Single mutations in a minibinder against ComE operon protein 2

The target was ComE operon protein 2, modeled with this sequence: MERISWDQYFMAQSHLLSLRSTCERLMVGATIVRDKRIIAGGYNGSVSGSDHCIDKGCYVIDGHCVRTIHAEINALLQCAKFGVATDGAELYVTHFPCLHCCKSIIQAGIKSVYYATDYKNHSYAVELFQNAGIHVEKVELEQVAIELIPKQ

The starting design was a minibinder of 89 residues: DEEMIEQMKRVAEEVQEEFGDKVKLKLLYFRNPDNPDNSFGVLFVTPQNDDDGRPLFSVIFYADGDVGVILRDPDGKNRVVRVVRRAQQ

Modelled complex:
């Protein structure tokens, strides 16, 4: 009955954040929400003061770019930096979390994970989320690229 | 949907004019392939110097031409105010 859900809106917010990503391989955005409040957000980008992938190319070790911090981790770290509790919060992320982010999400006490796009979906991460009792749900939301050219 | 995109552009221009360089705007379109009637557009209005990307407000454009406005109340909680266009006779 509702035209869009809050889950769709917060996922749209995560897509907004992904547009700020400096990674050439994958642009990821994440939003942390509690009681309809956006308490943090993040996108994958280089450590503060370091080179960006879009400027120097990715630094790949074992098939992973190690130059950037993942969107989910940056969002959790924003909470830590500003003293905001993450226990019981909801995470909206554009792509299914990698295994390392999965562990951090669990230990931060996140109770629900919403994602828009399948991305590797490591079977052990799925198992870890299930064993932790975390609600994981795909939000069916396809972003259509719109490049709006200004009119004169 | 070209009509929705044109509406989004028109509203974005009015918002940009009203707020000047105090805000930055992004227009995003989302398609639900399983339910095309649930497709929507979003105009995100963000402070110019906002590091965390939280909007001041957002405008939701529905497929039927109606709009909604998402605002934060004083406690920071997001809520929606629906704006229904007046139907012509």
């Amino acid at each position: 009955m509702e035209r869009i859900s809050w889950d769709q809106y917060f996922m749209a917010q995560s897509h907004l954040l992904s547009l700020r990503s400096t990674c050439e391989r994958l642009m990821v955005g994440a939003t942390i929400v509690r009681d309809k409040r956006i308490i943090a957000g993040g996108y994958n980008g280089s450590v503060s003061g370091s080179d960006h992938c879009i400027d120097k190319g990715c630094y790949v070790i074992d098939g992973h770019c190690v130059r950037t911090i993942h969107a989910e981790i940056n969002a959790l770290l924003q909470c830590a930096k500003f003293g905001v509790a993450t226990d019981g919060a909801e995470l909206y992320v554009t792509h299914f979390p990698c295994l390392h982010c999965c562990k951090s999400i669990i230990q931060a006490g996140i109770k629900s994970v919403y994602y828009a796009t399948d991305y590797k979906n490591h079977s052990y991460a799925v198992e870890l989320f299930q064993n932790a009792g975390i609600h994981v749900e795909k939000v069916e939301l396809e972003q259509v690229a719109i490049e709006l050219i200004p009119k004169q | 949907d070209e009509e929705m995109i044109e509406q989004m552009k028109r509203v974005a221009e009015e918002v940009q004019e009203e707020f000047g360089d105090k805000v930055k705007l992004k227009l995003l379109y989302f398609r639900n392939p399983d339910n095309p009637d649930n497709s929507f557009g979003v105009l995100f209005v963000t402070p110019q110097n906002d590091d965390d990307g939280r909007p001041l407000f957002s405008v939701i454009f529905y497929a039927d031409g109606d709009v909604g406005v998402i605002l934060r109340d004083p406690d920071g909680k997001n809520r929606v105010v629906r704006v229904v266009r007046r139907a012509q006779q």

In the starting complex, the binder's β-sheet lay across a target helix bearing Trp6, Tyr9, Ala12, Gln13, His15 and Leu16. The binder's first strand paired with a target strand at Glu142 and Val144, while its fifth strand met the target around Lys36 and Arg37. All the complexes were computer models, and every binding outcome was predicted from them rather than measured. Each mutant was made from and compared with the best design so far, called the template.

Phe44→Trp, in the binder's second strand, was disfavored by the calculation. The phenylalanine had rested against Tyr9, Ala12, Gln13 and Leu16 of the target helix, and with tryptophan there the binder could not be placed reliably. The larger indole may have been too bulky for the space between sheet and helix.

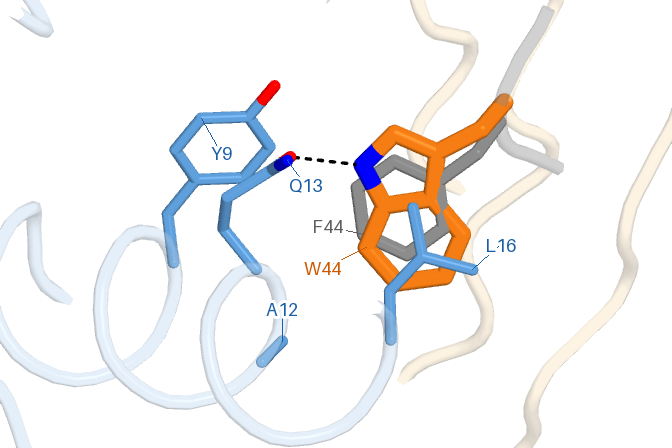
Binder Phe44→Trp beside target Tyr9, Ala12, Gln13 and Leu16, with the old side chain gray, the new one orange and target residues blue. Each close-up shows one of several predicted models, with close polar atoms joined by dashes; the text follows the consensus of the predictions, so the two can differ.

Phe44→Arg, at the same position, gave a large predicted loss. Again no dependable model of the complex emerged. Arginine would have brought a charge into a largely nonpolar patch, and the cost of stripping water from it is a likely explanation.

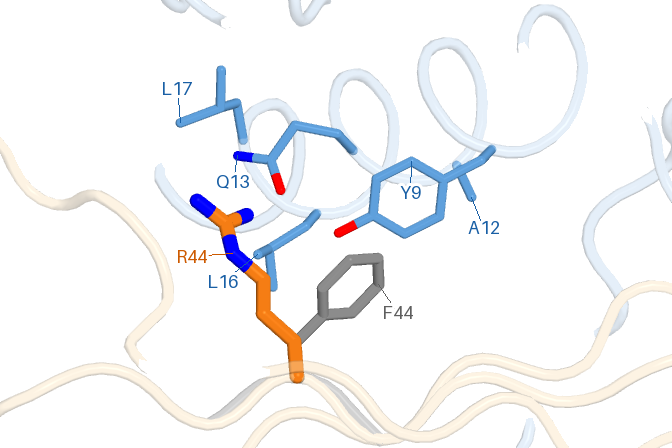
Binder Phe44→Arg laid onto the template's pose, with target Tyr9, Ala12, Gln13, Leu16 and Leu17.

Asp34→Lys, in the loop after the binder's first strand, was far superior by the score. The aspartate had sat close to target Glu140, one negative charge against another. Lysine lay against that glutamate and formed a salt bridge, presumably turning repulsion into attraction. Nearby, binder Arg31 gained a salt bridge to target Glu142, binder Asn32 touched target Glu140, and binder Asn38 hydrogen-bonded to target Gln8. This mutant became the template.

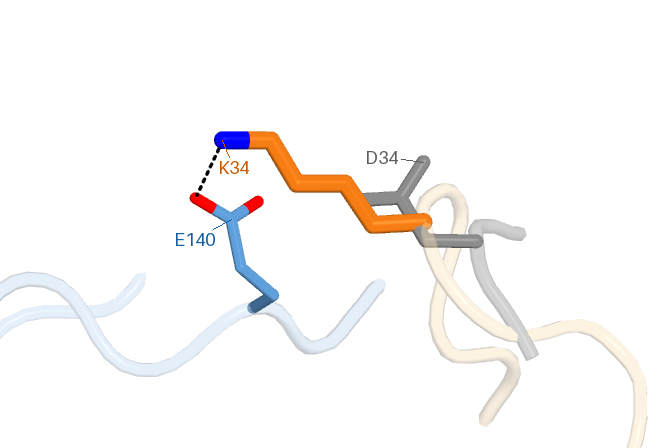
Binder Asp34→Lys beside target Glu140.

The calculation strongly disfavored Phe30→Tyr, in the binder's first strand. Both rings contacted target Ala12, His15, Leu141 and Gln143, so their partners alone did not explain the result. The added hydroxyl may have been poorly accommodated in this partly nonpolar site. Elsewhere, binder Asn32 and Lys34 no longer packed against target Glu140, and binder Glu13 lost touch with target Lys151.

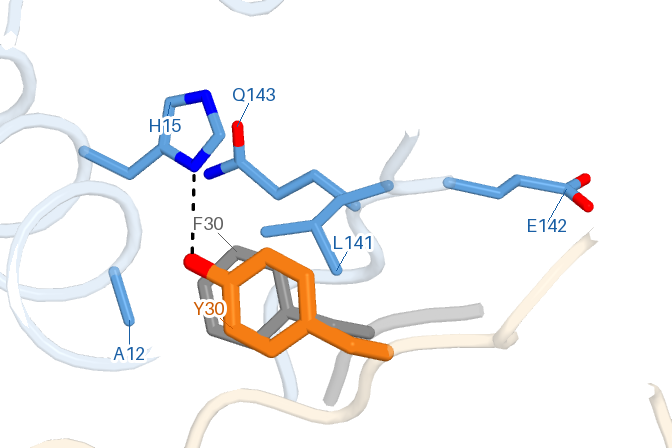
Binder Phe30→Tyr among target Ala12, His15, Leu141, Glu142 and Gln143.

Ile60→Gln, in the binder's third strand, produced a large predicted loss. Glutamine still reached target Ile4 and Tyr9, but offered them a polar amide where isoleucine had offered branched hydrocarbon, probably a poor exchange against such hydrophobic neighbors. Binder Tyr62 gained a contact with target Ile4, while binder Ser58 ceased to pack against target Tyr9.

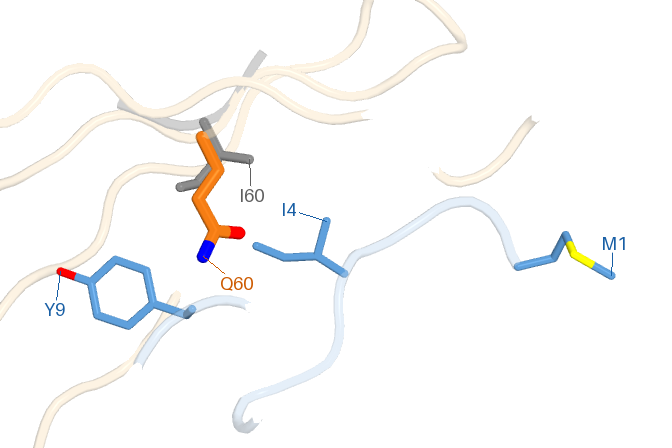
Binder Ile60→Gln with target Met1, Ile4 and Tyr9.

The Phe30→Ile mutant was far inferior by the score. The binder's phenyl ring had bridged the target's helix, at Ala12 and His15, and its segment around Leu141 and Gln143. With isoleucine, the binder's placement became uncertain. Taken with the tyrosine result, this suggested that the site suited a flat, unsubstituted ring and that hydrophobicity alone was insufficient.

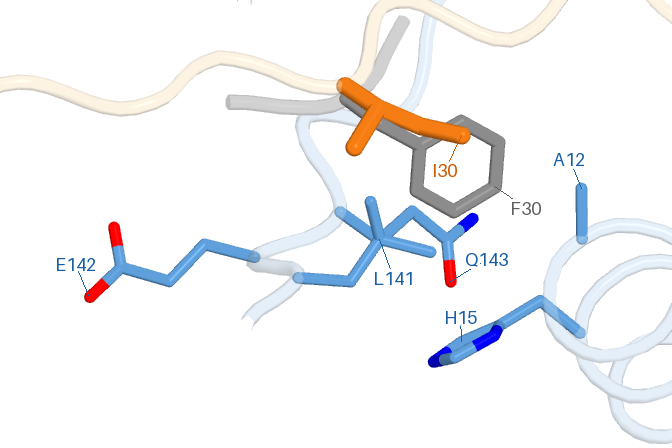
Binder Phe30→Ile laid onto the template's pose, with target Ala12, His15, Leu141, Glu142 and Gln143.

Lys34→Glu, which reversed the charge in the binder loop, brought a predicted loss. The salt bridge and packing with target Glu140 disappeared, and two carboxylates faced each other once more, although binder Asp51 gained a backbone hydrogen bond to target Arg20. Both acidic residues had now fared worse than lysine, pointing to charge as the deciding property. Lys34 was kept.

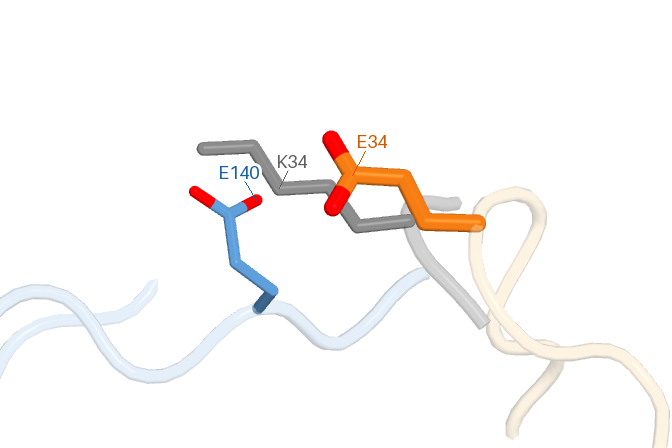
Binder Lys34→Glu beside target Glu140.

Leu25→Gln, early in the binder's first strand, was favored by the calculation. Leucine had touched target Leu148, whereas glutamine made no persistent contact with the target. Binder Asn38 switched its hydrogen bond from target Gln8 to Glu2, and binder Asn32 lost its contact with target Glu140. These changes offered no clear reason for the gain. The new template carried Gln25 and Lys34.

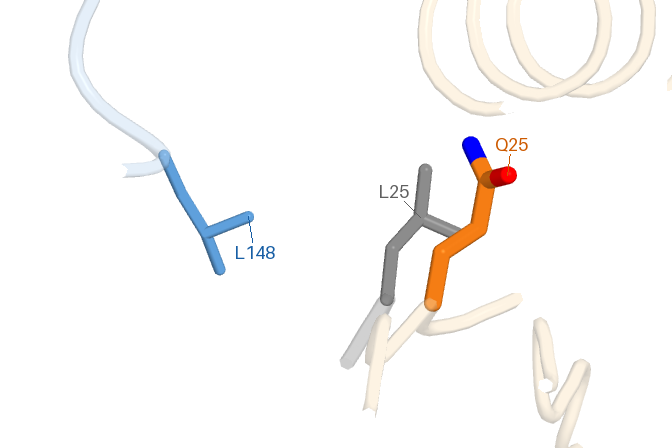
Binder Leu25→Gln near target Leu148.

Asp75→Pro, in the loop before the binder's fifth strand, was inferior by the score. Aspartate had held target Arg37 through both a salt bridge and a backbone hydrogen bond. Proline, which is uncharged and restricts the backbone, kept neither. Among other changes, binder Lys77 also lost contact with that arginine. Binder Asp73 formed a replacement salt bridge to it, but apparently did not compensate.

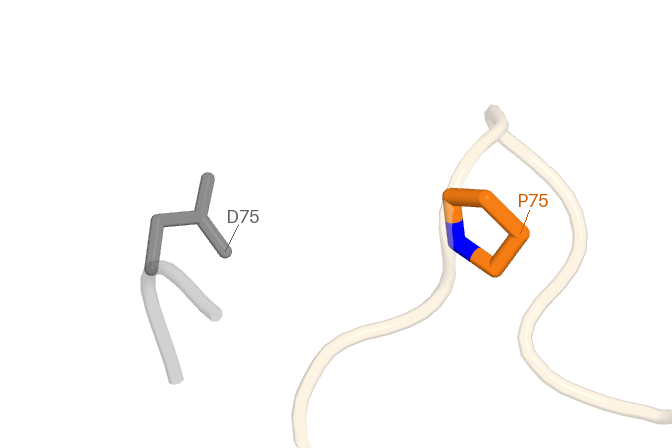
Binder Asp75→Pro, with the old binder laid onto the new pose and no target residue close enough to be drawn.

A predicted loss followed Lys77→Glu, in the binder's fifth strand. Lysine had lain along target Lys36 and Arg37. Glutamate gained a salt bridge to the arginine but gave up the other contact, and binder Pro33, Asn38 and Ala63 lost contacts with target Leu141, Glu2 and Met1, respectively. The new ion pair seemed to be worth less than the interactions surrendered.

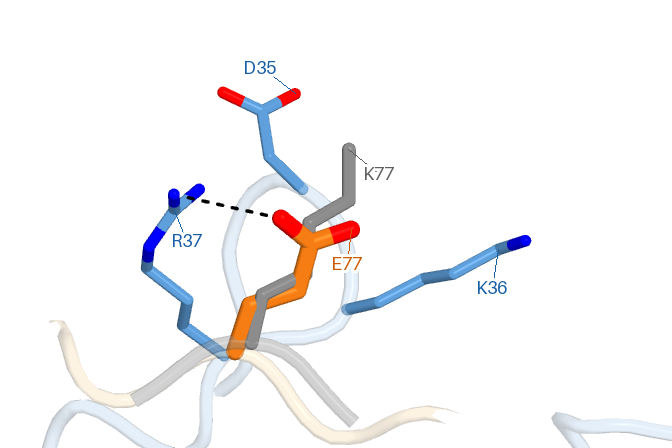
Binder Lys77→Glu with target Asp35, Lys36 and Arg37.

Arg82→Leu, in the loop after the binder's fifth strand, was heavily disfavored by the calculation. The arginine had been close to the like charge of target Arg3, yet removing it left no trustworthy arrangement of the two proteins. The interface contacts did not explain this; the arginine may have supported the binder's own structure.

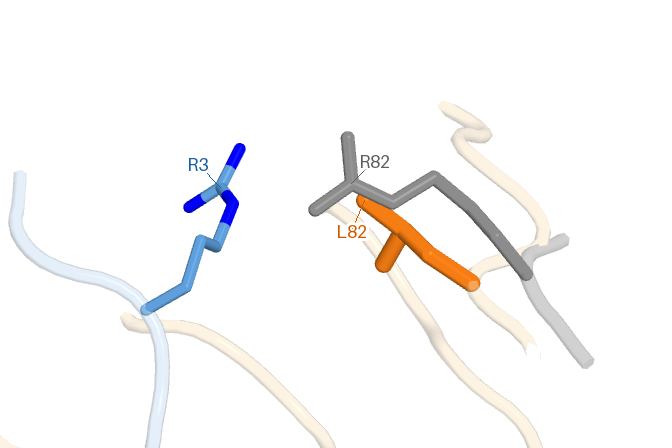
Binder Arg82→Leu laid onto the template's pose, near target Arg3.

Asp66→Tyr, in the binder's fourth strand, left the score essentially unchanged. Aspartate had formed a salt bridge with target Arg3. Tyrosine still lay against that arginine and also reached target Met1, which binder Ala63 no longer touched. Packing by the ring may have roughly offset the lost ion pair. The template retained Asp66.

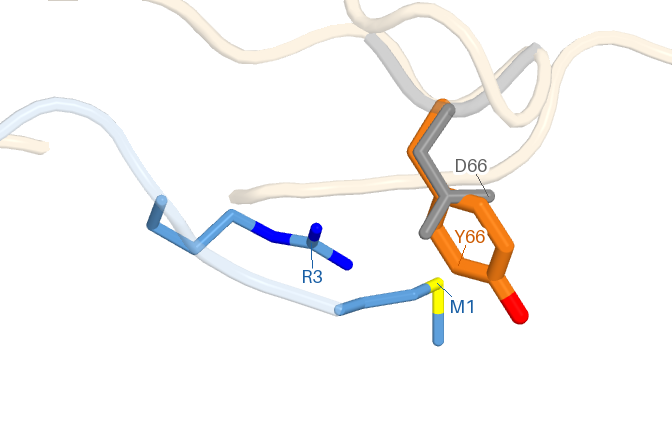
Binder Asp66→Tyr with target Met1 and Arg3.

With Lys9→Glu, in the binder's helix, the predicted loss was large. Lysine had made no lasting contact with the target. Glutamate touched target Ile149, but the whole binder shifted. The salt bridge between binder Lys34 and target Glu140 broke, and binder Pro33 and Asn38 parted from target Leu141 and Glu2. The harm probably came from this displacement, showing how a residue outside the interface can affect contacts within it.

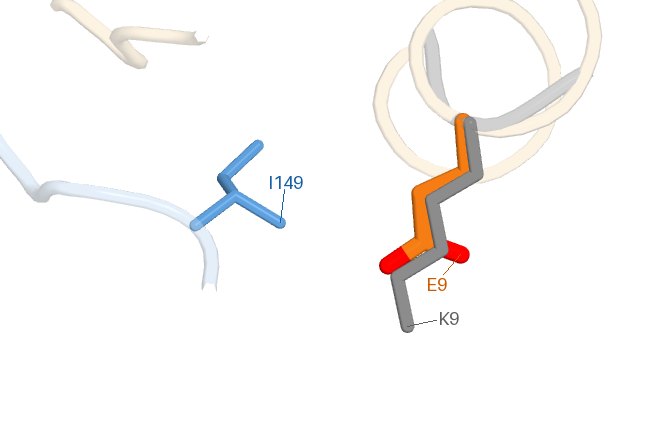
Binder Lys9→Glu near target Ile149, with the old binder laid onto the new pose.

Phe44→Gln, in the binder's second strand, was far inferior by the score. Without the phenyl ring against the target helix, the model again failed to settle on a reliable complex. A larger aromatic, a charged residue and a neutral polar residue had all lost to phenylalanine, suggesting that both size and nonpolar character mattered here.

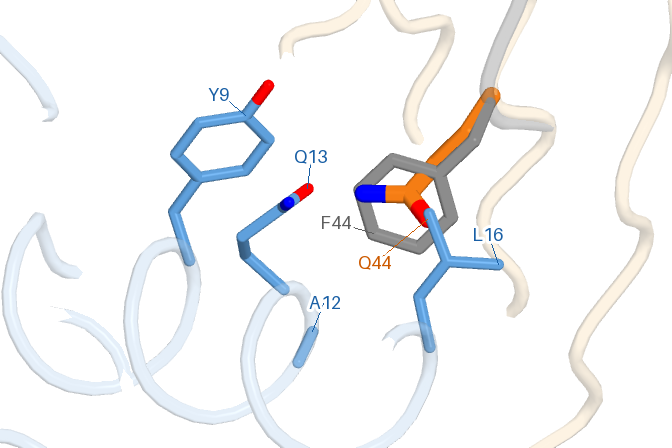
Binder Phe44→Gln laid onto the template's pose, with target Tyr9, Ala12, Gln13 and Leu16.

Tyr29→Arg, in the binder's first strand, yielded a predicted gain. Tyrosine had contacted target Val144 and Ile146, with a main-chain hydrogen bond to the valine. Arginine kept that bond, added another to target Ala145, and lay along target Val144, Ala145 and Glu147, forming a salt bridge with the glutamate. Binder Leu27 also paired its backbone with target Glu147, and Ile5 and Ala12 of the binder's helix met target Glu147 and Ile149, respectively. The salt bridge may have helped extend the strand pairing, outweighing a lost contact between binder Phe44 and target Tyr9. The mutation was kept.

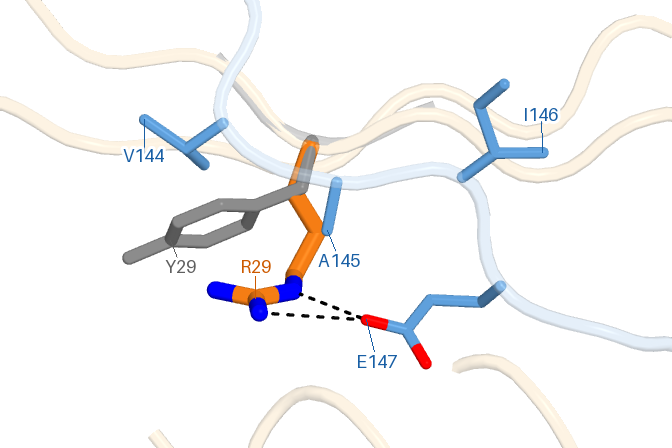
Binder Tyr29→Arg along target Val144, Ala145, Ile146 and Glu147.

The best design thus combined Asp34→Lys, Leu25→Gln and Tyr29→Arg. It was far superior to the starting design by the score, and its interface was predicted with confidence.

Its sequence was: DEEMIEQMKRVAEEVQEEFGDKVKQKLLRFRNPKNPDNSFGVLFVTPQNDDDGRPLFSVIFYADGDVGVILRDPDGKNRVVRVVRRAQQ

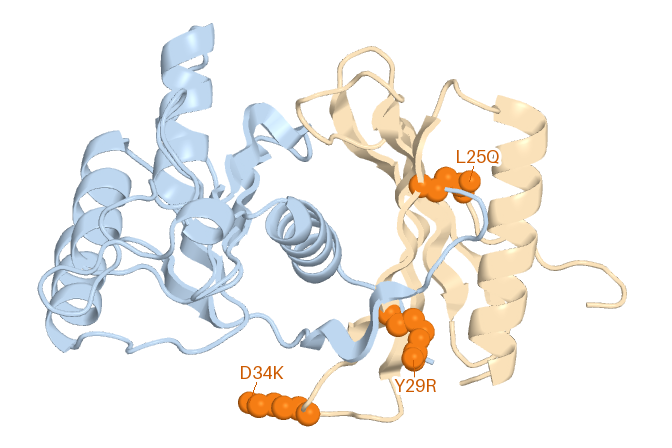
The whole final complex, with the target pale blue, the binder pale orange and the side chains that differ from the start as orange spheres.

Against this target, the predictions favored a binder sheet with a closely fitted nonpolar center: Phe30 against target Ala12, His15 and Leu141, Phe44 against target Ala12, Gln13 and Leu16, and Ile60 against target Ile4 and Tyr9. Every replacement tried at these positions, whether bulkier, differently shaped or more polar, was disfavored.

Around that center, the predictions favored extended backbone pairing with the target strand from Glu142 to Glu147, with positive side chains at binder positions 29 and 34 to meet target Glu147 and Glu140. On the opposite edge, they preferred binder Asp75 and Lys77 beside target Arg37. Binder position 66 accepted aspartate or tyrosine, and position 25 did better with glutamine than leucine. The changes to avoid in the binder, by these calculations, were acidic residues at positions 9, 34 and 77, proline at 75, and leucine in place of Arg82.